# Editing a nanobody against ribosomal protein bL25

The nanobody covers a surface of bacterial large ribosomal subunit protein bL25 made of several strands, their neighboring loops and both ends of the chain shown. Small nonpolar side chains lie there among charged residues and exposed backbone. Every structure here is computed, and every effect comes from a model's assessment of the interface, with nothing measured.

Target: MAESTIIKLNAKERETDKNPRQIRAQGFIPATVYGKGMDSKNVQICAHEFEMSTRNNRDAVFELNVGSEKYNVVIQELQKNYSTNQVLNIEFKLA

Starting nanobody: DVQLVESGGGLVQPGGSLRLSCAASESILSLRFVAWYRQGPGEQRELVAVIFPTGATNYADSVKGRFTISRDNAKNMVYLLMSNLRPEDTAVYYCNRSADSPWGQGTQVTVSS

Predicted starting complex, target first:
């Protein structure tokens, strides 16, 4: 069983002038970060970076870098279009 | 609601080893993950190691290669084997199922010559 380090991902705050389909068309995945002690935060993550980091493995801890803030999170839910294999939405919970 | 209780801390010399235990009140397979955290003097609590029901594990860079998280599903136990300990590892160690859940008392690890 391979020992792995917490995976670093870059995220940015969700663009408020675009709907989720427009965000995905630009190569991003809309996502939410939530947990006790923080307000829910809407972010977006480069789809390519996410795929390279996960290789379809959902059981990992991620360090999300959102501007100057860092969050250690786990994927709580991941929504995917199984016809296209496109990741549509990610819910990250503080770890 | 699953309760997690830490034990096994103590005073140890640099380079030494110590195994921490986390006893769960119910099956740990019902949890999304179990993790060890630590808080050093005057520091914020930080994530150290995580184990998932699948057996997958993740470690903070600062402990990778020195610490090993493991579990015994039959006994509802999660362990943290700490090797090659350094003074910087001095902290209260907590196990929890997320940062959201109430924290236990923790177990003190002191690494000092």
């Amino acid at each position: 069983m391979a020992e792995s380090t917490i995976i670093k991902l870059n995220a940015k705050e969700r663009e408020t002038d675009k709907n989720p389909r427009q965000i995905r068309a630009q190569g991003f995945i809309p996502a939410t970060v939530y947990g006790k002690g923080m307000d829910s935060k809407n972010v977006q993550i480069c789809a390519h970076e996410f795929e390279m980091s996960t290789r379809n493995n959902r059981d990992a801890v991620f360090e999300l870098n959102v501007g100057s803030e860092k969050y250690n999170v786990v994927i709580q839910e991941l929504q995917k279009n199984y016809s296209t294999n496109q990741v549509l939405n990610i819910e990250f919970k503080l770890a | 609601d699953v309760q997690l209780v830490e034990s096994g801390g103590g005073l140890v010399q640099p380079g030494g080893s110590l195994r921490l235990s986390c006893a769960a009140s119910e099956s740990i397979l019902s949890l999304r993950f179990v993790a060890w955290y630590r808080q050093g003097p005057g520091e914020q609590r930080e994530l150290v190691a995580v184990i998932f029901p699948t057996g997958a594990t993740n470690y903070a860079d600062s402990v990778k290669g020195r610490f090993t998280i493991s579990r015994d599903n039959a006994k509802n136990m999660v362990y943290l084997l700490m090797s090659n300990l350094r003074p910087e590892d001095t902290a209260v160690y907590y196990c929890n199922r997320s940062a959201d859940s109430p924290w236990g008392q923790g177990t003190q690890v002191t690494v000092s010559s």

Numbering is sequential along each chain and follows no antibody scheme. Residues belong to the nanobody unless marked as the target's. Each variant is built on and compared with the template, the best design so far.

Variant 1. What does F52Y/G55M/N58L/Y59H do to CDR2? F52 rests on target D59, A60 and V74, while G55 has no steady partner. N58 hydrogen-bonds to target S4 and V61, and Y59 pairs its backbone with target S4 and I6. Prediction: Binding weakens greatly, and the model finds no reliable pose. Lost polar bonds at 58 or an ill-suited hydroxyl at 52 could contribute, but the edits cannot be separated.

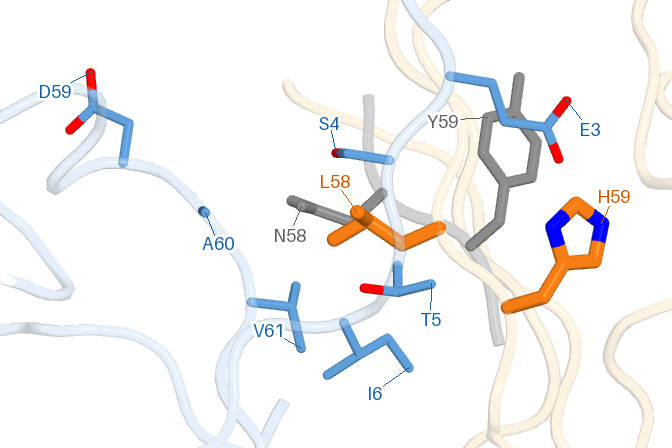
N58L and Y59H beside target E3, S4, A60 and V61, with old side chains gray, new ones orange and target residues blue. Here and below, any dashes link polar atoms that lie close in one sampled model; the description keeps to bonds found in a majority of the models.

Variant 2. How does R32A/V50T fare? R32 in CDR1 forms a salt bridge with target D59 and a hydrogen bond to the backbone of target I75. V50 in CDR2 touches target V61. Prediction: The pair weakens binding sharply, leaving the placement uncertain. Alanine cannot make arginine's bonds and threonine brings a hydroxyl to a nonpolar contact, so either may be costly.

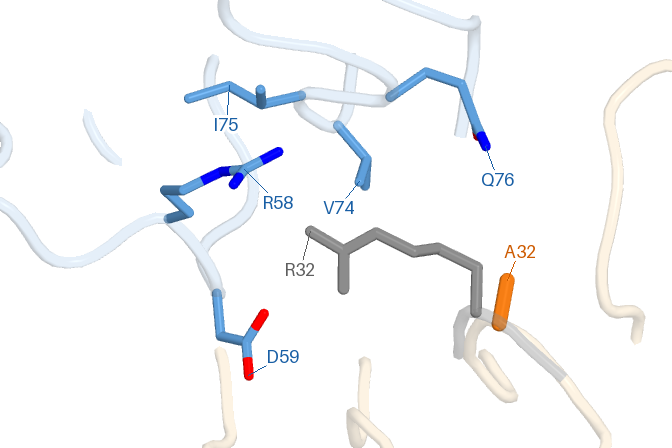
R32A near target D59 and I75, with the variant laid onto the template's pose.

Variant 3. What follows from V50W/F52V/S98D/A99D? V50 and F52 cover target D59 to V61 and V74, while S98 and A99 in CDR3 graze the target's C-terminus. Prediction: Binding is much weaker, with no dependable pose. Swapping large and small side chains may spoil the fit, and the added negative charges are another possible cost.

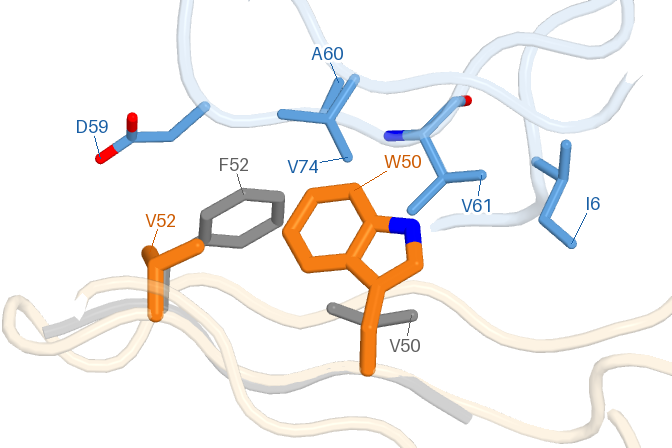
V50W and F52V near target A60, V61 and V74, superimposed on the template's pose.

Variant 4. What about V50M/F52L/S98K/D100G? V50 and F52 cover that same patch, and S98 brushes target K93 and L94. D100 in CDR3 forms a salt bridge with target K93 and bonds to the backbone of target K36. Prediction: Binding falls steeply, and the model cannot settle on an arrangement. Losing the ring at 52 and making CDR3 more positive near target lysines are both plausible causes.

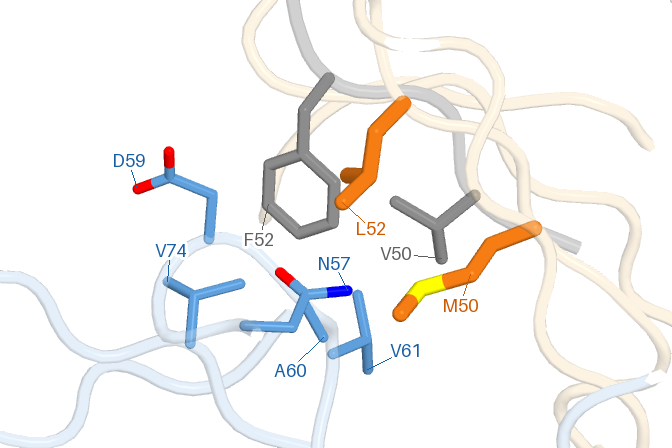
V50M and F52L with target D59, A60, V61 and V74.

Variant 5. Does G55F matter? This CDR2 glycine has no lasting contact with the target. Prediction: Binding is essentially unchanged, and the template stays. The phenylalanine finds no steady partner either, suggesting that this position adds little to the interface.

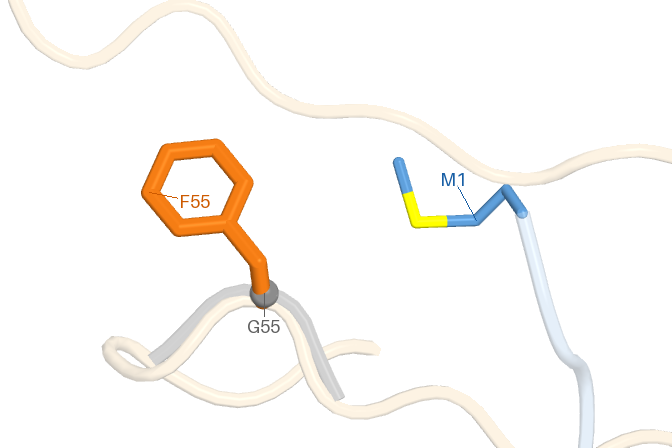
G55F near target M1.

Variant 6. What is the effect of R32Y/T54G/T57D/D100N? R32 and T54 both bond to target D59, the backbone of T57 bonds to target S4, and D100 pairs with target K93. Prediction: The edits greatly weaken binding and yield no trustworthy pose. Stripping polar partners from target D59 and K93 together may be too much.

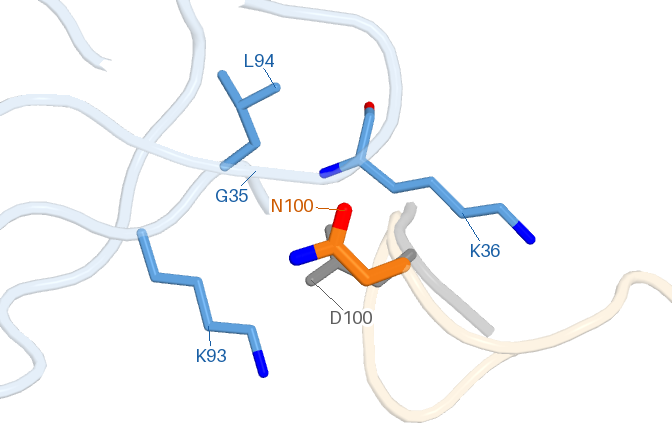
D100N near target K36 and K93, with the variant overlaid on the template's pose.

Variant 7. How does F52M/D100T compare? F52 lies over target A60 and V74, and D100 sits by target G35, K36 and K93. Prediction: Binding drops markedly, and the docking becomes uncertain. Flexible methionine may replace a flat ring poorly, although the lost charge changes alongside it.

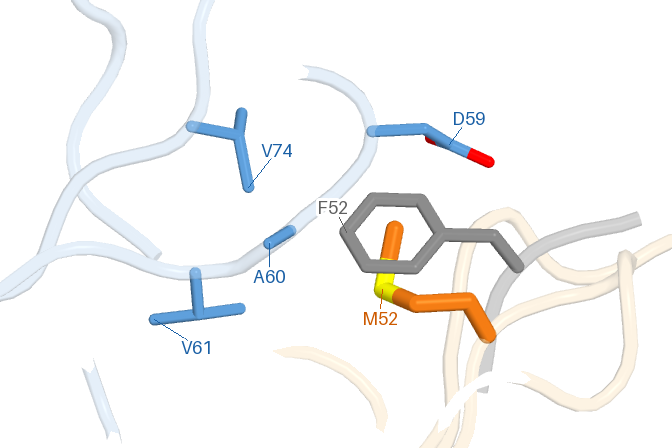
F52M with target D59, A60, V61 and V74.

Variant 8. What does D100V do alone? The aspartate touches target G35 and K36 and forms the salt bridge with target K93. Prediction: Binding holds about level, and the edit is not kept. Valine retains the contact with target G35 and K36 but loses the polar bonds. The salt bridge thus appears dispensable here, which points suspicion toward position 52 in variant 7.

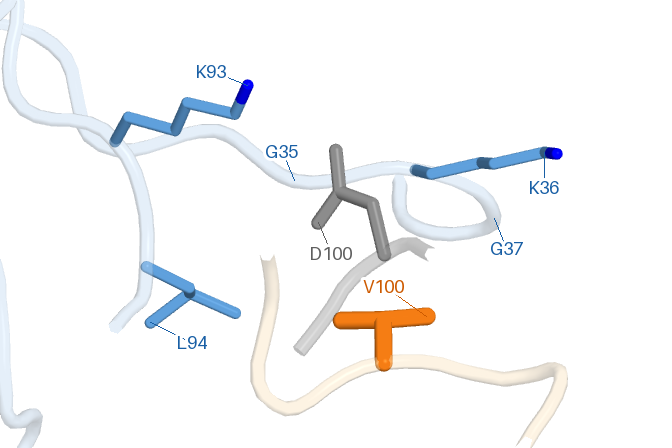
D100V beside target G35, K36 and K93.

Variant 9. What happens with Y59F? Y59 leans on target E3 and pairs its backbone with target S4 and I6. Prediction: There is no appreciable change in binding, so the template stands. F59 loses the contact with target E3 but preserves the backbone pairing, which probably matters more than the hydroxyl.

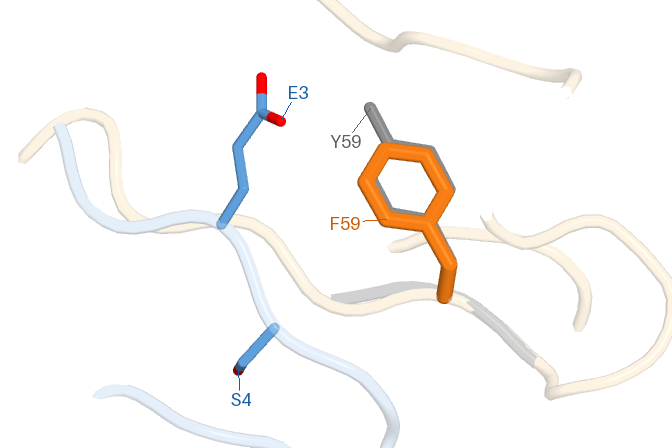
Y59F beside target E3 and S4.

Variant 10. Does P53K make a difference? This CDR2 proline makes no consistent target contact. Prediction: Binding strengthens, and this variant becomes the template. K53 has no steady partner either, and the backbone of T57 loses a bond to target S4. The contacts do not explain the gain.

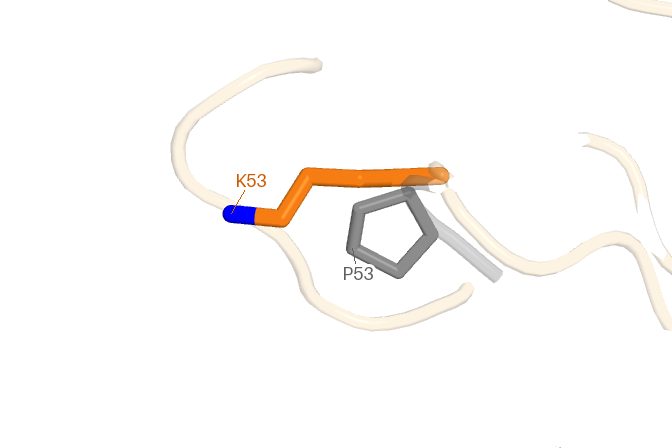
P53K, with no target residue close enough to be drawn.

Variant 11. What comes of R32Q/F52L? In this template, R32 bonds to target R58, D59 and I75, and F52 spans target D59, A60, V61 and V74. Prediction: The pair weakens binding substantially. Q32 keeps the bond to target I75 but has no salt bridge, and L52 no longer reaches target V61 or V74. Lost charge pairing and thinner nonpolar coverage may both contribute.

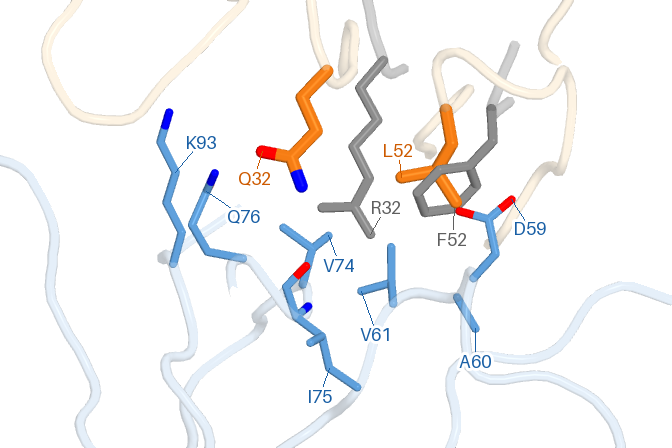
R32Q and F52L with target D59, V61, V74 and I75.

Variant 12. How does D100W perform? D100 bonds to the backbone of target K36 and pairs with target K93. Prediction: Binding weakens. Tryptophan spreads over target Y34 to K36, K93 and L94 and bonds to the backbone of target L94, but the salt bridge is gone. Since valine was tolerated earlier, bulk may be the problem, and more contact need not mean a better fit.

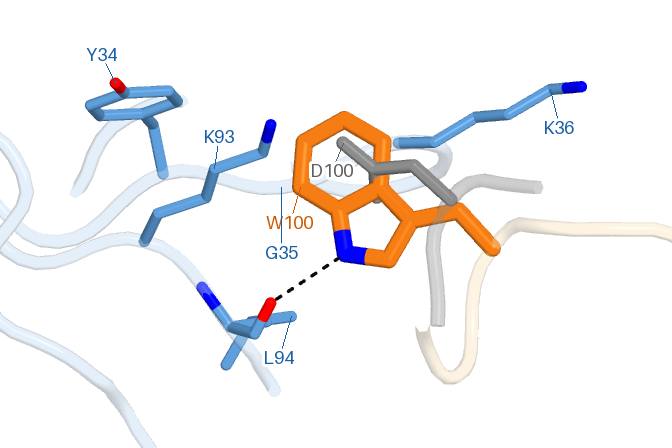
D100W among target Y34, G35, K36, K93 and L94.

Variant 13. What does A56N/N58Q do in CDR2? A56 just brushes target A2 and D59. N58 touches target A60 and V61 and bonds to target S4 and the backbone of target V61. Prediction: Together the edits strengthen binding, and both enter the template. N56 lies against target A2 and bonds to its backbone, while Q58 keeps its hold on target A60 and V61 but releases target S4. The new grip on the target's N-terminus may help, though neither edit is isolated.

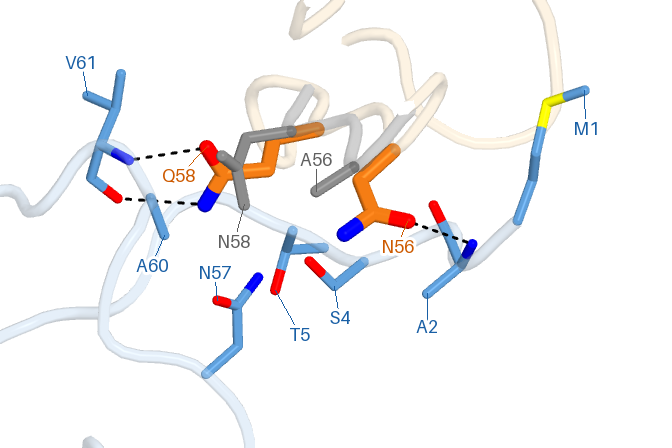
A56N and N58Q with target A2, S4, A60 and V61.

Variant 14. What does F52Y do by itself? F52 now sits against target D59, A60 and V61. Prediction: The added hydroxyl greatly weakens binding. Y52 bonds to the backbone of target V61 but loses the ring's packing, and R32 loses its salt bridge with target D59 and its bond to target I75. Satisfying the hydroxyl may pull the interface out of alignment.

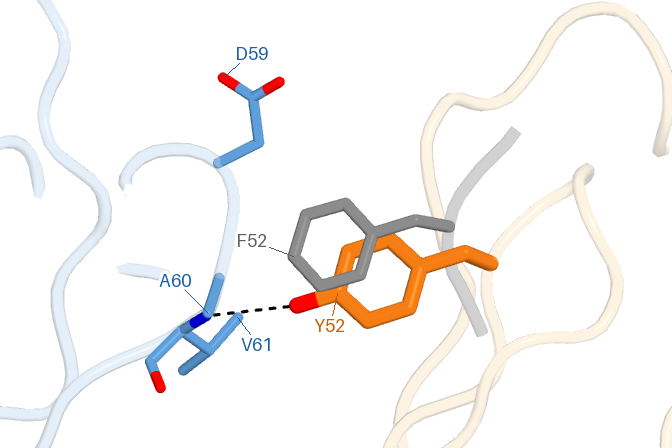
F52Y beside target D59, A60 and V61.

Variant 15. What results from F33Y/V34I/F52W/S98G? In CDR1, F33 touches target V74 and A95, while V34 has no regular partner. F52 covers target D59 to V61, and S98 grazes target A95. Prediction: Binding grows stronger, and all these edits are carried forward. W52 covers target D59, A60 and V74, while the other positions keep much the same contacts. The broader ring may fit the patch better, but this variant alone cannot assign credit.

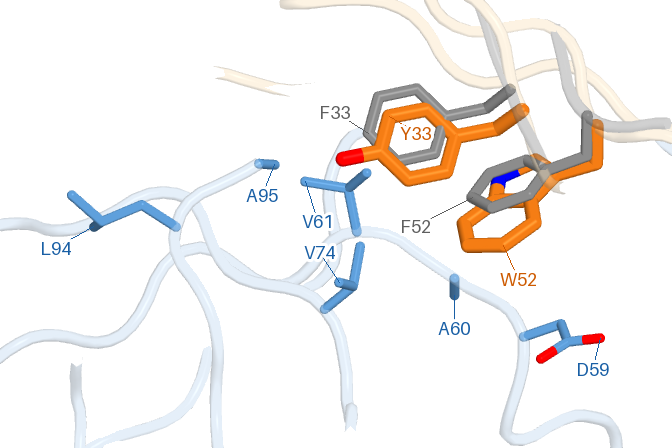
F33Y and F52W with target D59, A60, V74 and A95.

Variant 16. How does V50Y/W52I/Y59V/D100Q fare? V50 meets target V61, W52 covers target A60 and V74, Y59 pairs with the target's first strand, and D100 bonds to target K36 and K93. Prediction: Binding is far weaker, with no convincing pose. Crowding at 50 and the missing ring at 52 are possible reasons, much as in variant 3.

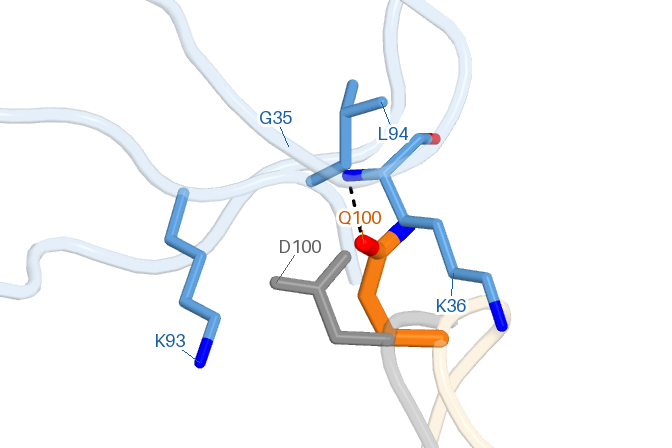
D100Q near target G35, K36 and K93.

Variant 17. What about Y33W/Y59L/G98L/D100K? Y33 rests on target V74 and A95, Y59 runs along target E3, S4 and I6, G98 skims target A95, and D100 pairs with target K93. Prediction: The set weakens binding severely. L59 keeps tyrosine's contacts and L98 meets target A95, but W33 only grazes target V74, K100 has no steady partner, and A99 loses its backbone bond to target A95. Extra bulk and repulsion from target lysines may dislodge this edge.

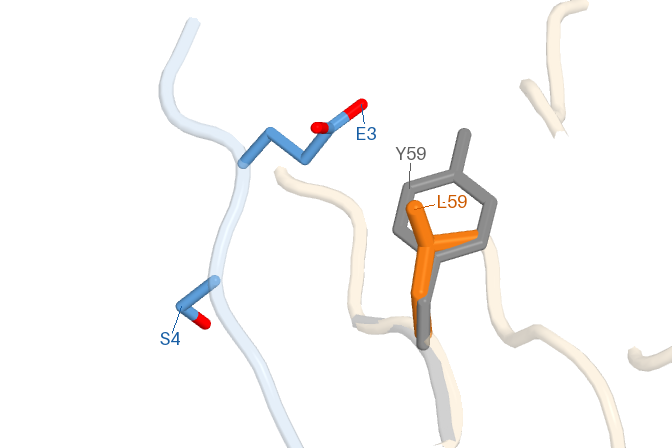
Y59L beside target E3 and S4.

Variant 18. What happens on reverting with W52F? W52 lies across target D59, A60 and V74. Prediction: The reversal weakens binding. Phenylalanine touches target V61 in place of V74, and N56 loses its packing against target A2. This single edit supports a share of the credit for tryptophan in variant 15, probably through its greater reach.

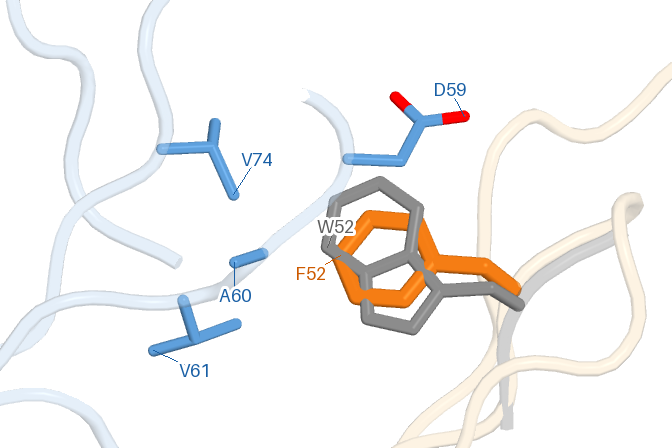
W52F with target D59, A60, V61 and V74.

Variant 19. What is the effect of I34V/T54S/Q58N/G98A? I34 has no steady partner, T54 grazes target M1, Q58 holds target A60 and V61, and G98 brushes target A95. Prediction: Binding weakens a great deal. N58 regains the bond to target S4, but Y33 and A99 lose target A95, and D100 loses target G35. Even a methyl at 98 might disturb the fit around the target's C-terminus, though no single edit can be blamed.

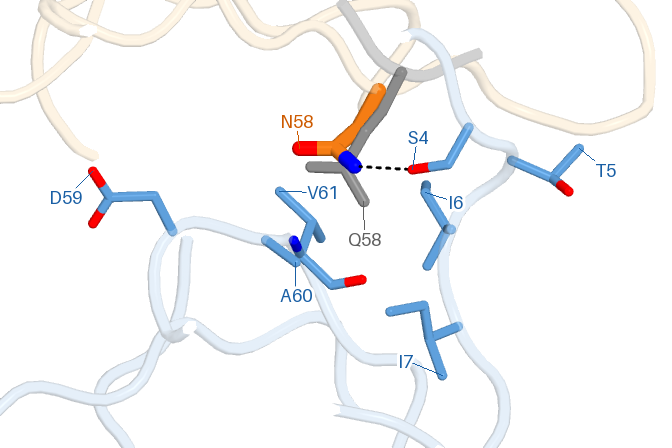
Q58N with target S4, A60 and V61.

The best design overall is variant 15, which carries F33Y/V34I/F52W/P53K/A56N/N58Q/S98G. It has a confidently modelled interface and is predicted to bind much more strongly than the starting nanobody.

Final nanobody: DVQLVESGGGLVQPGGSLRLSCAASESILSLRYIAWYRQGPGEQRELVAVIWKTGNTQYADSVKGRFTISRDNAKNMVYLLMSNLRPEDTAVYYCNRGADSPWGQGTQVTVSS

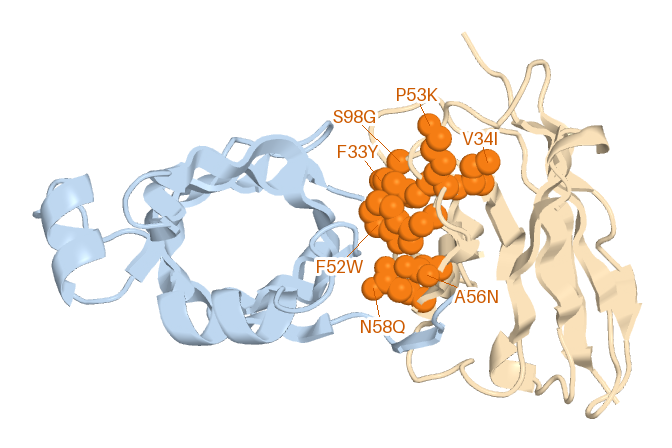
The whole final complex, with the target pale blue, the nanobody pale orange and side chains that differ from the start as orange spheres.

The predictions favor a broad aromatic side chain at 52, preferably tryptophan, over target D59, A60 and V74. Tyrosine does poorly there, as does every variant with a nonaromatic replacement. Beside it, the best design keeps R32 for target D59 and I75, and compact V50 for target V61, although neither position is tested alone.

Along the target's N-terminus, the models favor backbone pairing through 57 and 59, with the amides N56 and Q58 bonding to the backbone of target A2 and V61. The hydroxyl at 59 seems optional. Lysine is preferred to proline at 53, for reasons the contacts do not reveal.

At the target's C-terminus, the favored arrangement places Y33, framework Y37 and the backbone of A99 against target A95, with glycine at 98. Aspartate suits 100 and valine is tolerated, whereas tryptophan is disfavored and lysine is suspect so near target K36 and K93. Added bulk at 33, 50 or 98 also warrants caution, though that evidence comes only from combined edits.